Researcher: The target is peptide-methionine (R)-S-oxide reductase from Actinomycetota, possibly just one domain of it, and the binder is a nanobody.

Target: MNTTTSGVYRCRACNADLFRSDAKFDSHCGWPSFYQPSDRDNVILREDRGLGTIRTEVLCGTCGSHLGHVFDDAPQTPTGDRYCINSVSLMLDGQD

Starting nanobody: QVQLVESGGGLAQAGGSLRLSCAASGRTDSIKVTAWFRQPPGKEREFVAAGIWSTGNTYYADSVKGRFTISRDNAKNTVYLQMNSLKPEDTAVYYCAASTRYRTLLERHMDYWGQGTQVTVSS

This is the structural model for those sequences.
Amino acid sequence: MNTTTSGVYRCRACNADLFRSDAKFDSHCGWPSFYQPSDRDNVILREDRGLGTIRTEVLCGTCGSHLGHVFDDAPQTPTGDRYCINSVSLMLDGQD
Amino acid sequence: QVQLVESGGGLAQAGGSLRLSCAASGRTDSIKVTAWFRQPPGKEREFVAAGIWSTGNTYYADSVKGRFTISRDNAKNTVYLQMNSLKPEDTAVYYCAASTRYRTLLERHMDYWGQGTQVTVSS
């Protein structure tokens, strides 16, 4: 019945499995937010010191494409994490 | 348990080369990432290079890209850092580190560290 909750979000550059729709939540930031990747090895984390702040950059674990950032500010989720991912970096399986 | 031992440090002249080795022992099949960090005199430790064991992909700090190459000899469980076109700014203690938990370049995610090897580059 619910087709949007079964989706797999893939890297637009290399088609790697990155996030599942059941880990997606509304963080009110205008970007897709997930509390975990499909597998922790599907992403690579890197320090980003841009703009005078330190953030944790999220890269595709297969091709290294920039995806977005992860924050530890979502205590309402099972992991407490917020993967704030640029929608242009993702492709949802079954999307036209 | 993983143990990491660096070797190959020493004195080089600017423009010269050195090759660092990081020999891994113990439960090396659990390693996901091996990385090199360095601590220049009076500065914080900084990322240099990393290799992802499962994919073979490599990552480099901008300051060393094109000059340094990370590689691995799987038969010896040894990771190398080939450092070419050395500059005085490359002077630092170089540390080998490994993560068994994450595919990560973050220093705070490294759960095993070597003791470090000194590299000194004179002008």
């Amino acid at each position: 019945m619910n087709t949007t909750t079964s989706g797999v979000y893939r890297c637009r550059a290399c088609n790697a499995d990155l996030f599942r729709s059941d880990a997606k939540f509304d963080s009110h930031c205008g970007w897709p937010s997930f509390y975990q990747p499909s597998d922790r090895d599907n992403v690579i984390l890197r320090e980003d010191r841009g703009l005078g702040t330190i953030r944790t950059e999220v890269l595709c674990g297969t091709c290294g494409s920039h995806l977005g950032h992860v924050f530890d500010d979502a205590p309402q989720t099972p992991t407490g994490d917020r993967y704030c991912i640029n929608s242009v970096s993702l492709m949802l399986d079954g999307q036209d | 348990q993983v143990q990491l031992v660096e070797s190959g440090g020493g004195l080089a002249q600017a423009g010269g080369s050195l090759r660092l080795s990081c020999a891994a022992s113990g439960r090396t099949d659990s390693i996901k990432v091996t990385a090199w960090f360095r601590q220049p005199p009076g500065k914080e430790r900084e990322f240099v290079a990393a290799g992802i064991w499962s994919t073979g992909n490599t990552y480099y700090a901008d300051s060393v890209k094109g000059r340094f190459t990370i590689s691995r000899d799987n038969a010896k469980n040894t990771v190398y850092l080939q450092m070419n076109s050395l500059k005085p700014e490359d002077t630092a203690v170089y540390y080998c580190a490994a993560s068994t938990r994450y595919r990560t370049l973050l220093e705070r995610h490294m759960d095993y560290w070597g003791q470090g090897t000194q590299v000194t580059v004179s002008s």

Where is the site?

Modeller: It spans the target's helical R40 and D41, strand residues V43 to E47, T56 and L59, and a loop from G61 to G64. Numbering is sequential along each chain, not by an antibody scheme. Every structure and outcome here is computed, and no binding is measured.

Researcher: The first round is R108K in CDR3, where the arginine grazes target T56. What's it likely to do to binding?

Modeller: Likely nothing. Lysine holds no steady contact, suggesting a peripheral position. The starting design remains the incumbent, our best so far.

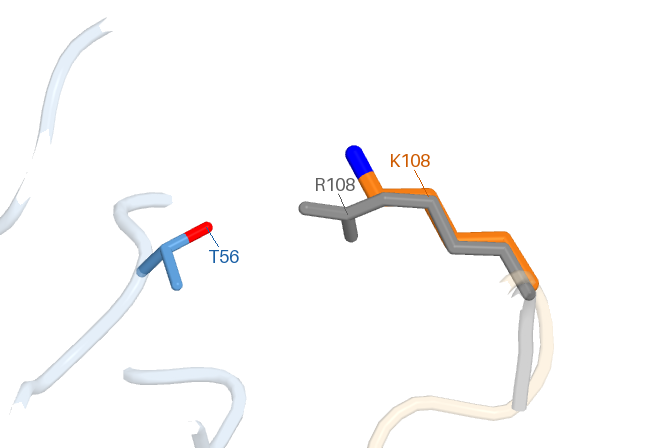
R108K near target T56, with the old side chain gray, the new one orange and target residues blue. Each close-up shows one of several predicted models, with close polar atoms joined by dashes; the text follows the consensus of the predictions, so the two can differ.

Researcher: CDR3's R103 rests on target D41 and hydrogen-bonds to the backbone of D41 and G61. Does R103D bind less or more avidly than the incumbent?

Modeller: Less avidly, by prediction. No reliable pose emerges; aspartate may be repelled by the similarly charged D41.

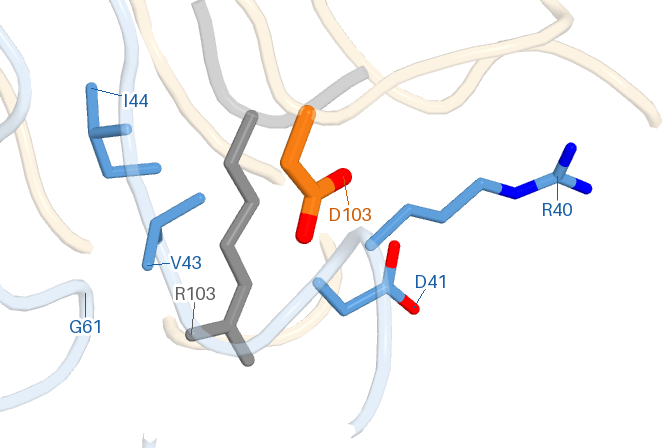
R103D with target D41, I44 and G61.

Researcher: Would one anticipate weaker binding from R103S, replacing that same arginine?

Modeller: No, comparable binding is anticipated. Serine touches and hydrogen-bonds to target D41, so a positive charge here appears dispensable.

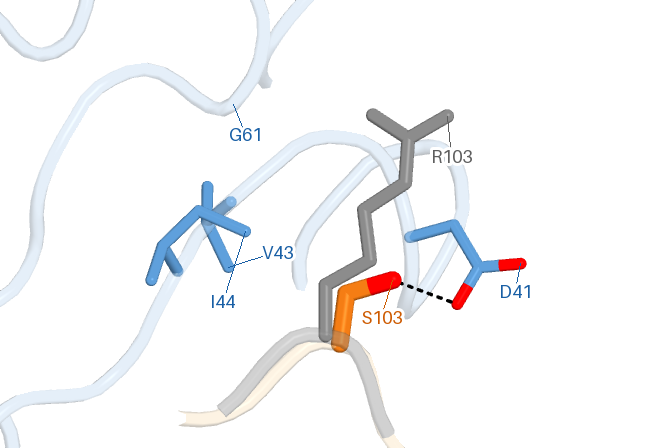
R103S with target D41, I44 and G61.

Researcher: What's R103M likely to do there?

Modeller: Likely enhance binding greatly. Methionine lies against target D41 and I44, and its backbone hydrogen-bonds to that of L45. A flexible, nonpolar chain probably suits I44 and lets CDR3 settle along the strand. This becomes the incumbent.

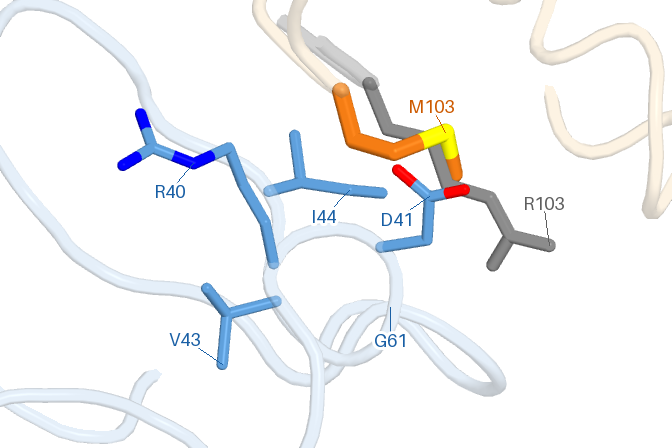
R103M with target D41, I44 and G61.

Researcher: CDR2's Y59 covers target I44 and L59. Does Y59L bind less or more avidly?

Modeller: Less avidly, in the model. Leucine only brushes target R46 and L59, and presumably cannot cover this hydrophobic patch as a flat ring does.

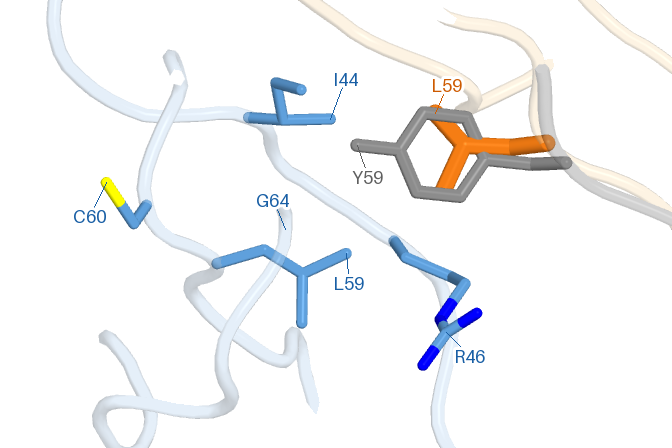
Y59L with target I44, R46 and L59.

Researcher: CDR1's K32 leans on target D41 and forms a salt bridge with it. Would one anticipate weaker binding from K32N?

Modeller: Yes, much weaker binding is anticipated, with no dependable pose. Short, neutral asparagine cannot make that salt bridge, which seems to be an anchor.

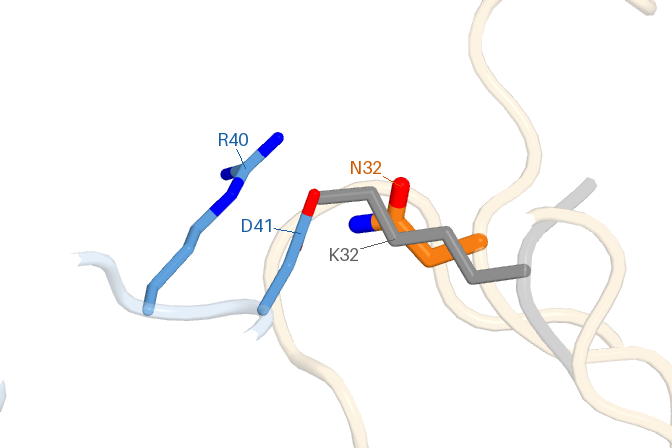
K32N with target R40 and D41.

Researcher: Binder M103 contacts target D41, I44 and the L45 backbone. What's M103W likely to do?

Modeller: Likely diminish binding sharply. The model cannot place the nanobody confidently. Tryptophan is probably too bulky and rigid for the space methionine fills.

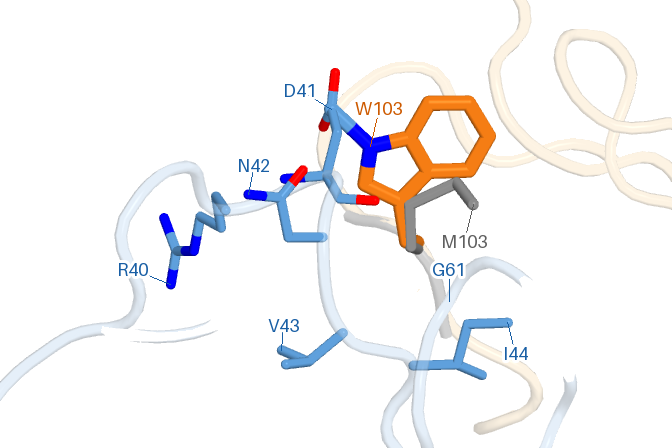
M103W with target D41, I44 and G61.

Researcher: CDR3's T104 just skims target L45. Does T104V bind less or more avidly?

Modeller: Far less avidly, by prediction, and the pose is uncertain. So slight a contact doesn't explain this. Valine is similar in size, so threonine's hydroxyl may help shape the loop.

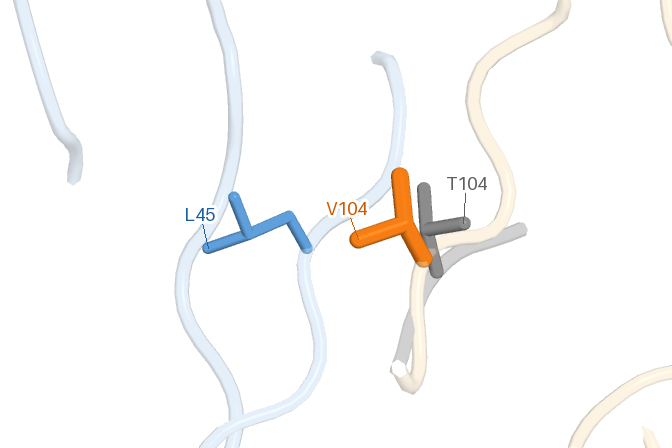
T104V with target L45.

Researcher: Y59W and M103G come together, replacing the tyrosine on target I44 and L59 and the methionine on D41 and I44. Would one anticipate weaker binding?

Modeller: Yes, far weaker binding is anticipated. Tryptophan touches target I44, L59, G61 and G64, while glycine keeps only the backbone bond to L45. Binder N57 gains a bond to the target's G61 backbone, and binder Y102 reaches L45. Losing methionine's packing may outweigh these additions, but neither replacement is isolated.

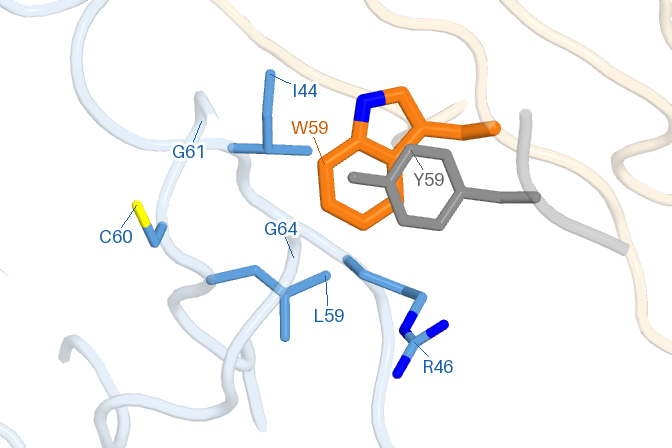
Y59W with target I44, L59, G61 and G64.

Researcher: CDR3's T104 and H109 both lightly touch target L45. What are T104M and H109L together likely to do?

Modeller: Likely diminish binding greatly, leaving no trustworthy pose. Losing the threonine again could be enough, though H109L may contribute.

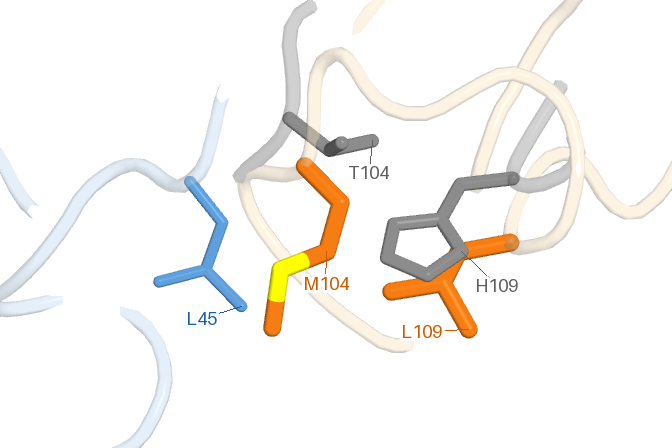
T104M and H109L with target L45.

Researcher: In CDR2, T55 grazes target G61 and N57 hydrogen-bonds to the T62 backbone. With T55N and N57L, is binding less or more avid?

Modeller: More avid, by prediction, and both are carried forward. Binder N55 hydrogen-bonds to the target's G61 backbone, L57 rests on C63, and M103 reaches G61. Binder Y59 and L105 lose target I44, and L106 loses L45. The pair may offer this loop a better mix of polar and nonpolar partners, but the credit can't be divided.

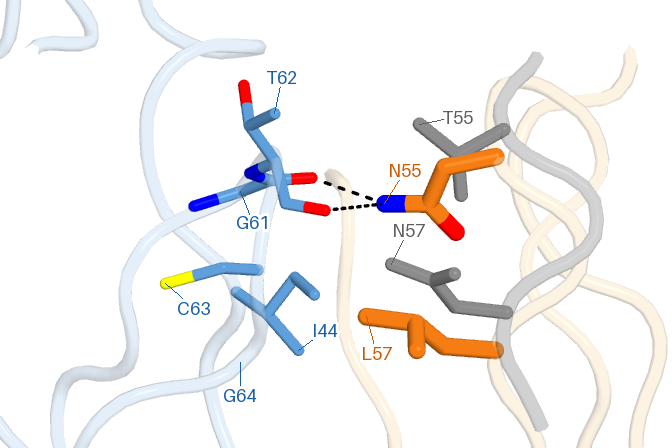
T55N and N57L with target G61, T62 and C63.

Researcher: CDR3's R101 makes only glancing contact with target R40. Would one anticipate weaker binding from R101G?

Modeller: No, comparable binding is anticipated. Glycine hydrogen-bonds to R40 through its backbone, which needs no side chain. The incumbent stays.

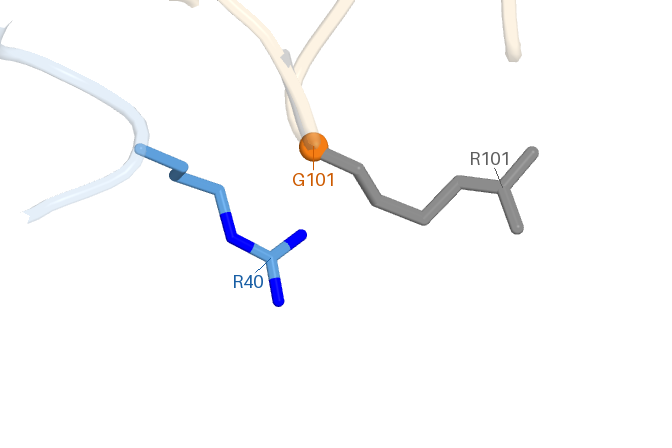
R101G with target R40.

Researcher: CDR3's L105 pairs backbones with target L45 and lies against R46, while binder R108 brushes T56. What are L105I and R108H together likely to do?

Modeller: Likely diminish binding. Isoleucine keeps both contacts and histidine has no stable one, so contacts explain little. Branching nearer the backbone may fit less well at 105, but either replacement could be responsible.

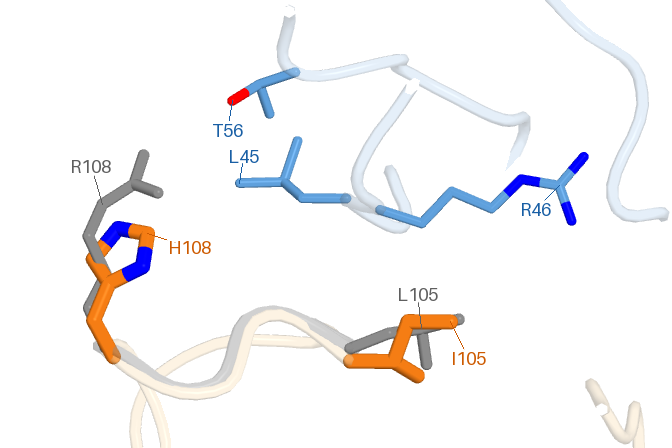
L105I and R108H with target L45, R46 and T56.

Researcher: Binder Y59 now rests only on target L59. Does Y59F bind less or more avidly?

Modeller: More avidly, in the model, making it the incumbent. Phenylalanine covers target I44 as well as L59, and binder L105 regains I44, though M103 loses G61. Keeping the ring without its hydroxyl probably suits this nonpolar patch.

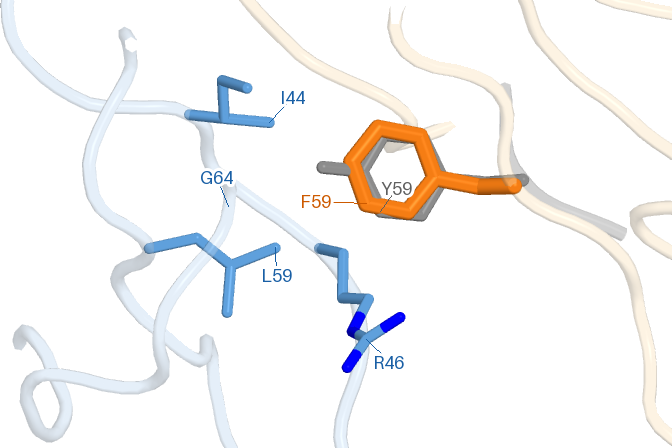
Y59F with target I44, R46 and L59.

Researcher: Binder L57 sits on target C63, and CDR3's Y102 on target R40. Would one anticipate weaker binding from L57I with Y102R?

Modeller: No, comparable binding is anticipated, so the incumbent holds. Isoleucine keeps C63, while the new arginine puts a like charge near R40. Binder M103 regains G61 and L105 loses I44. Both replacements may be tolerated, or their effects may cancel.

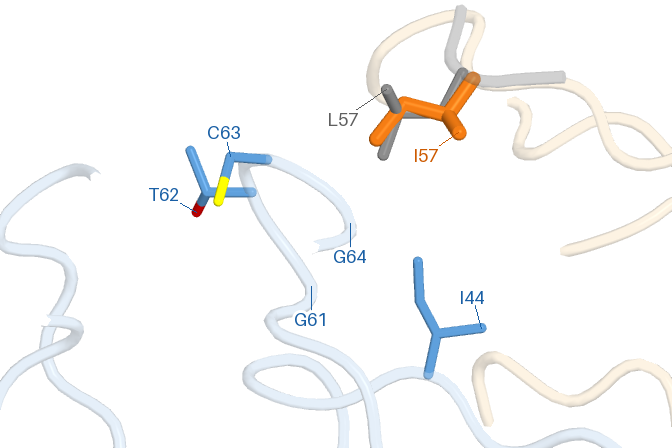
L57I with target G61, T62 and C63.

Researcher: At those same positions, what's L57N with Y102R likely to do?

Modeller: Likely diminish binding greatly. Asparagine bonds to the target's T62 backbone instead of resting on C63, binder R102 again lies near R40, and framework E44 gains a salt bridge to target R49. Only position 57 differs from the previous variant, suggesting that nonpolar packing there is worth more than that hydrogen bond.

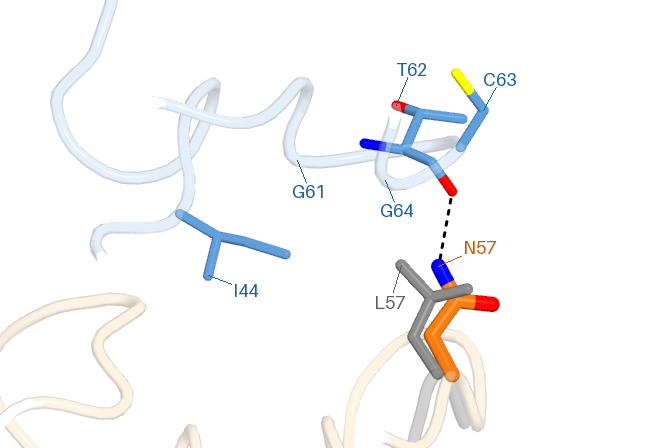
L57N with target G61, T62 and C63.

Researcher: CDR3's L106 lies across target L45, R46 and E47. Does L106H bind less or more avidly?

Modeller: Far less avidly, by prediction. Histidine touches target R46, E47 and T56 and hydrogen-bonds to the E47 backbone, while binder T104 bonds to the L45 backbone. Yet position 106 no longer covers L45, and the polar contacts apparently cannot replace that hydrophobic fit.

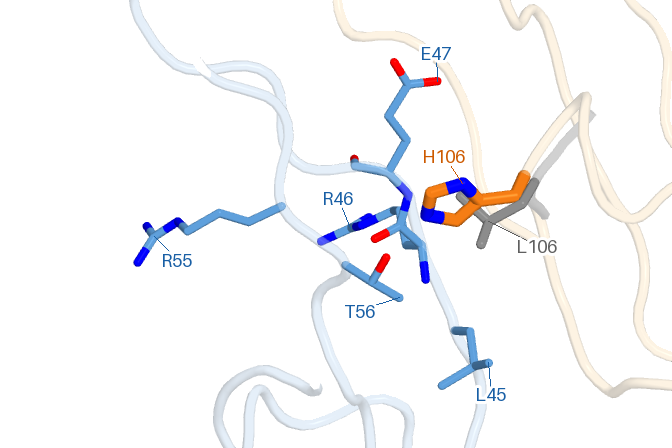
L106H with target L45, R46, E47 and T56.

Researcher: Would one anticipate weaker binding from L57R, replacing the leucine on target C63?

Modeller: Yes, weaker binding is anticipated. Arginine still touches C63 and bonds to its backbone, but binder L105 loses target I44. As with asparagine, a polar group seems a poor trade for a compact hydrophobic one.

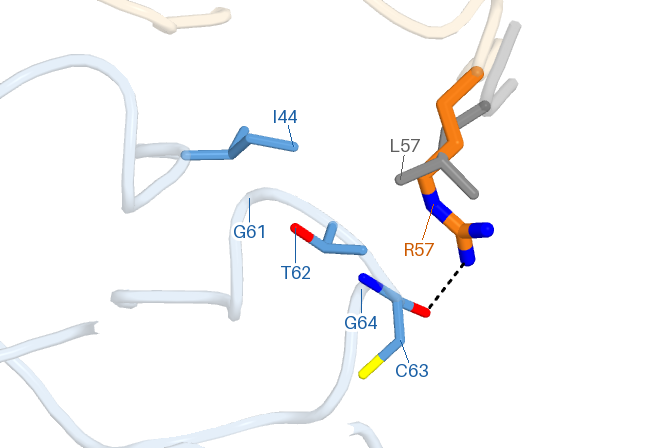
L57R with target T62, C63 and G64.

Researcher: In the incumbent, R101 hydrogen-bonds to target R40 through its own backbone. What's R101S likely to do?

Modeller: Likely nothing. Serine keeps that bond and, like glycine, suggests the side chain matters little.

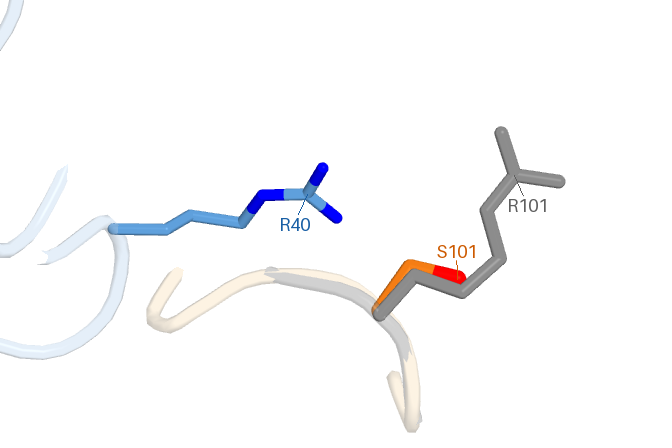
R101S with target R40.

Researcher: Which design comes out best overall?

Modeller: The one carrying T55N, N57L, Y59F and R103M. It is predicted to bind far better than the start, with a confidently modelled interface.

Final nanobody: QVQLVESGGGLAQAGGSLRLSCAASGRTDSIKVTAWFRQPPGKEREFVAAGIWSNGLTFYADSVKGRFTISRDNAKNTVYLQMNSLKPEDTAVYYCAASTRYMTLLERHMDYWGQGTQVTVSS

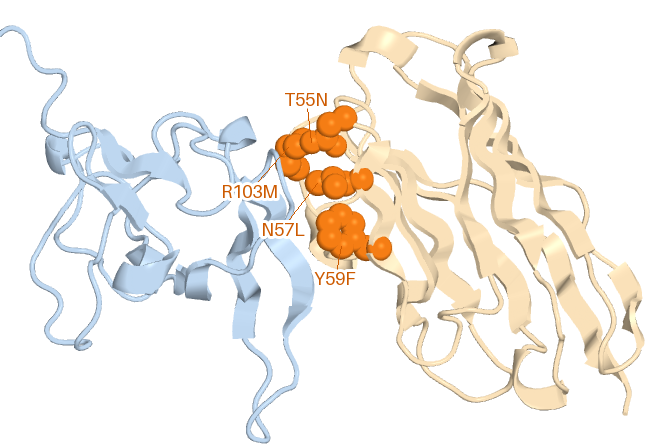
The final complex, with the target pale blue, the binder pale orange and side chains that differ from the start as orange spheres.

Researcher: So what does this target want from a binder?

Modeller: The predictions favor nonpolar cover along the target's I44 to E47 strand, held by backbone bonds and a salt bridge. On the binder, that means flexible methionine at 103, phenylalanine at 59 over target I44 and L59, and leucines at 105 and 106, with 103 and 105 bonding to the target's L45 backbone. They also favor binder K32 against target D41, threonine at 104, and leucine or perhaps isoleucine at 57 against target C63.

Binder N55 bonds to target G61, though its benefit is never isolated. Binder I52 on target I44 goes untested, and Y102 on R40 never changes alone. The side chains at 101 and 108 appear more forgiving.

The predictions argue against aspartate or tryptophan at 103, leucine at 59, and losing K32 or T104. They also discourage trading hydrophobic packing at 57 or 106 for polar contacts, even when new hydrogen bonds appear.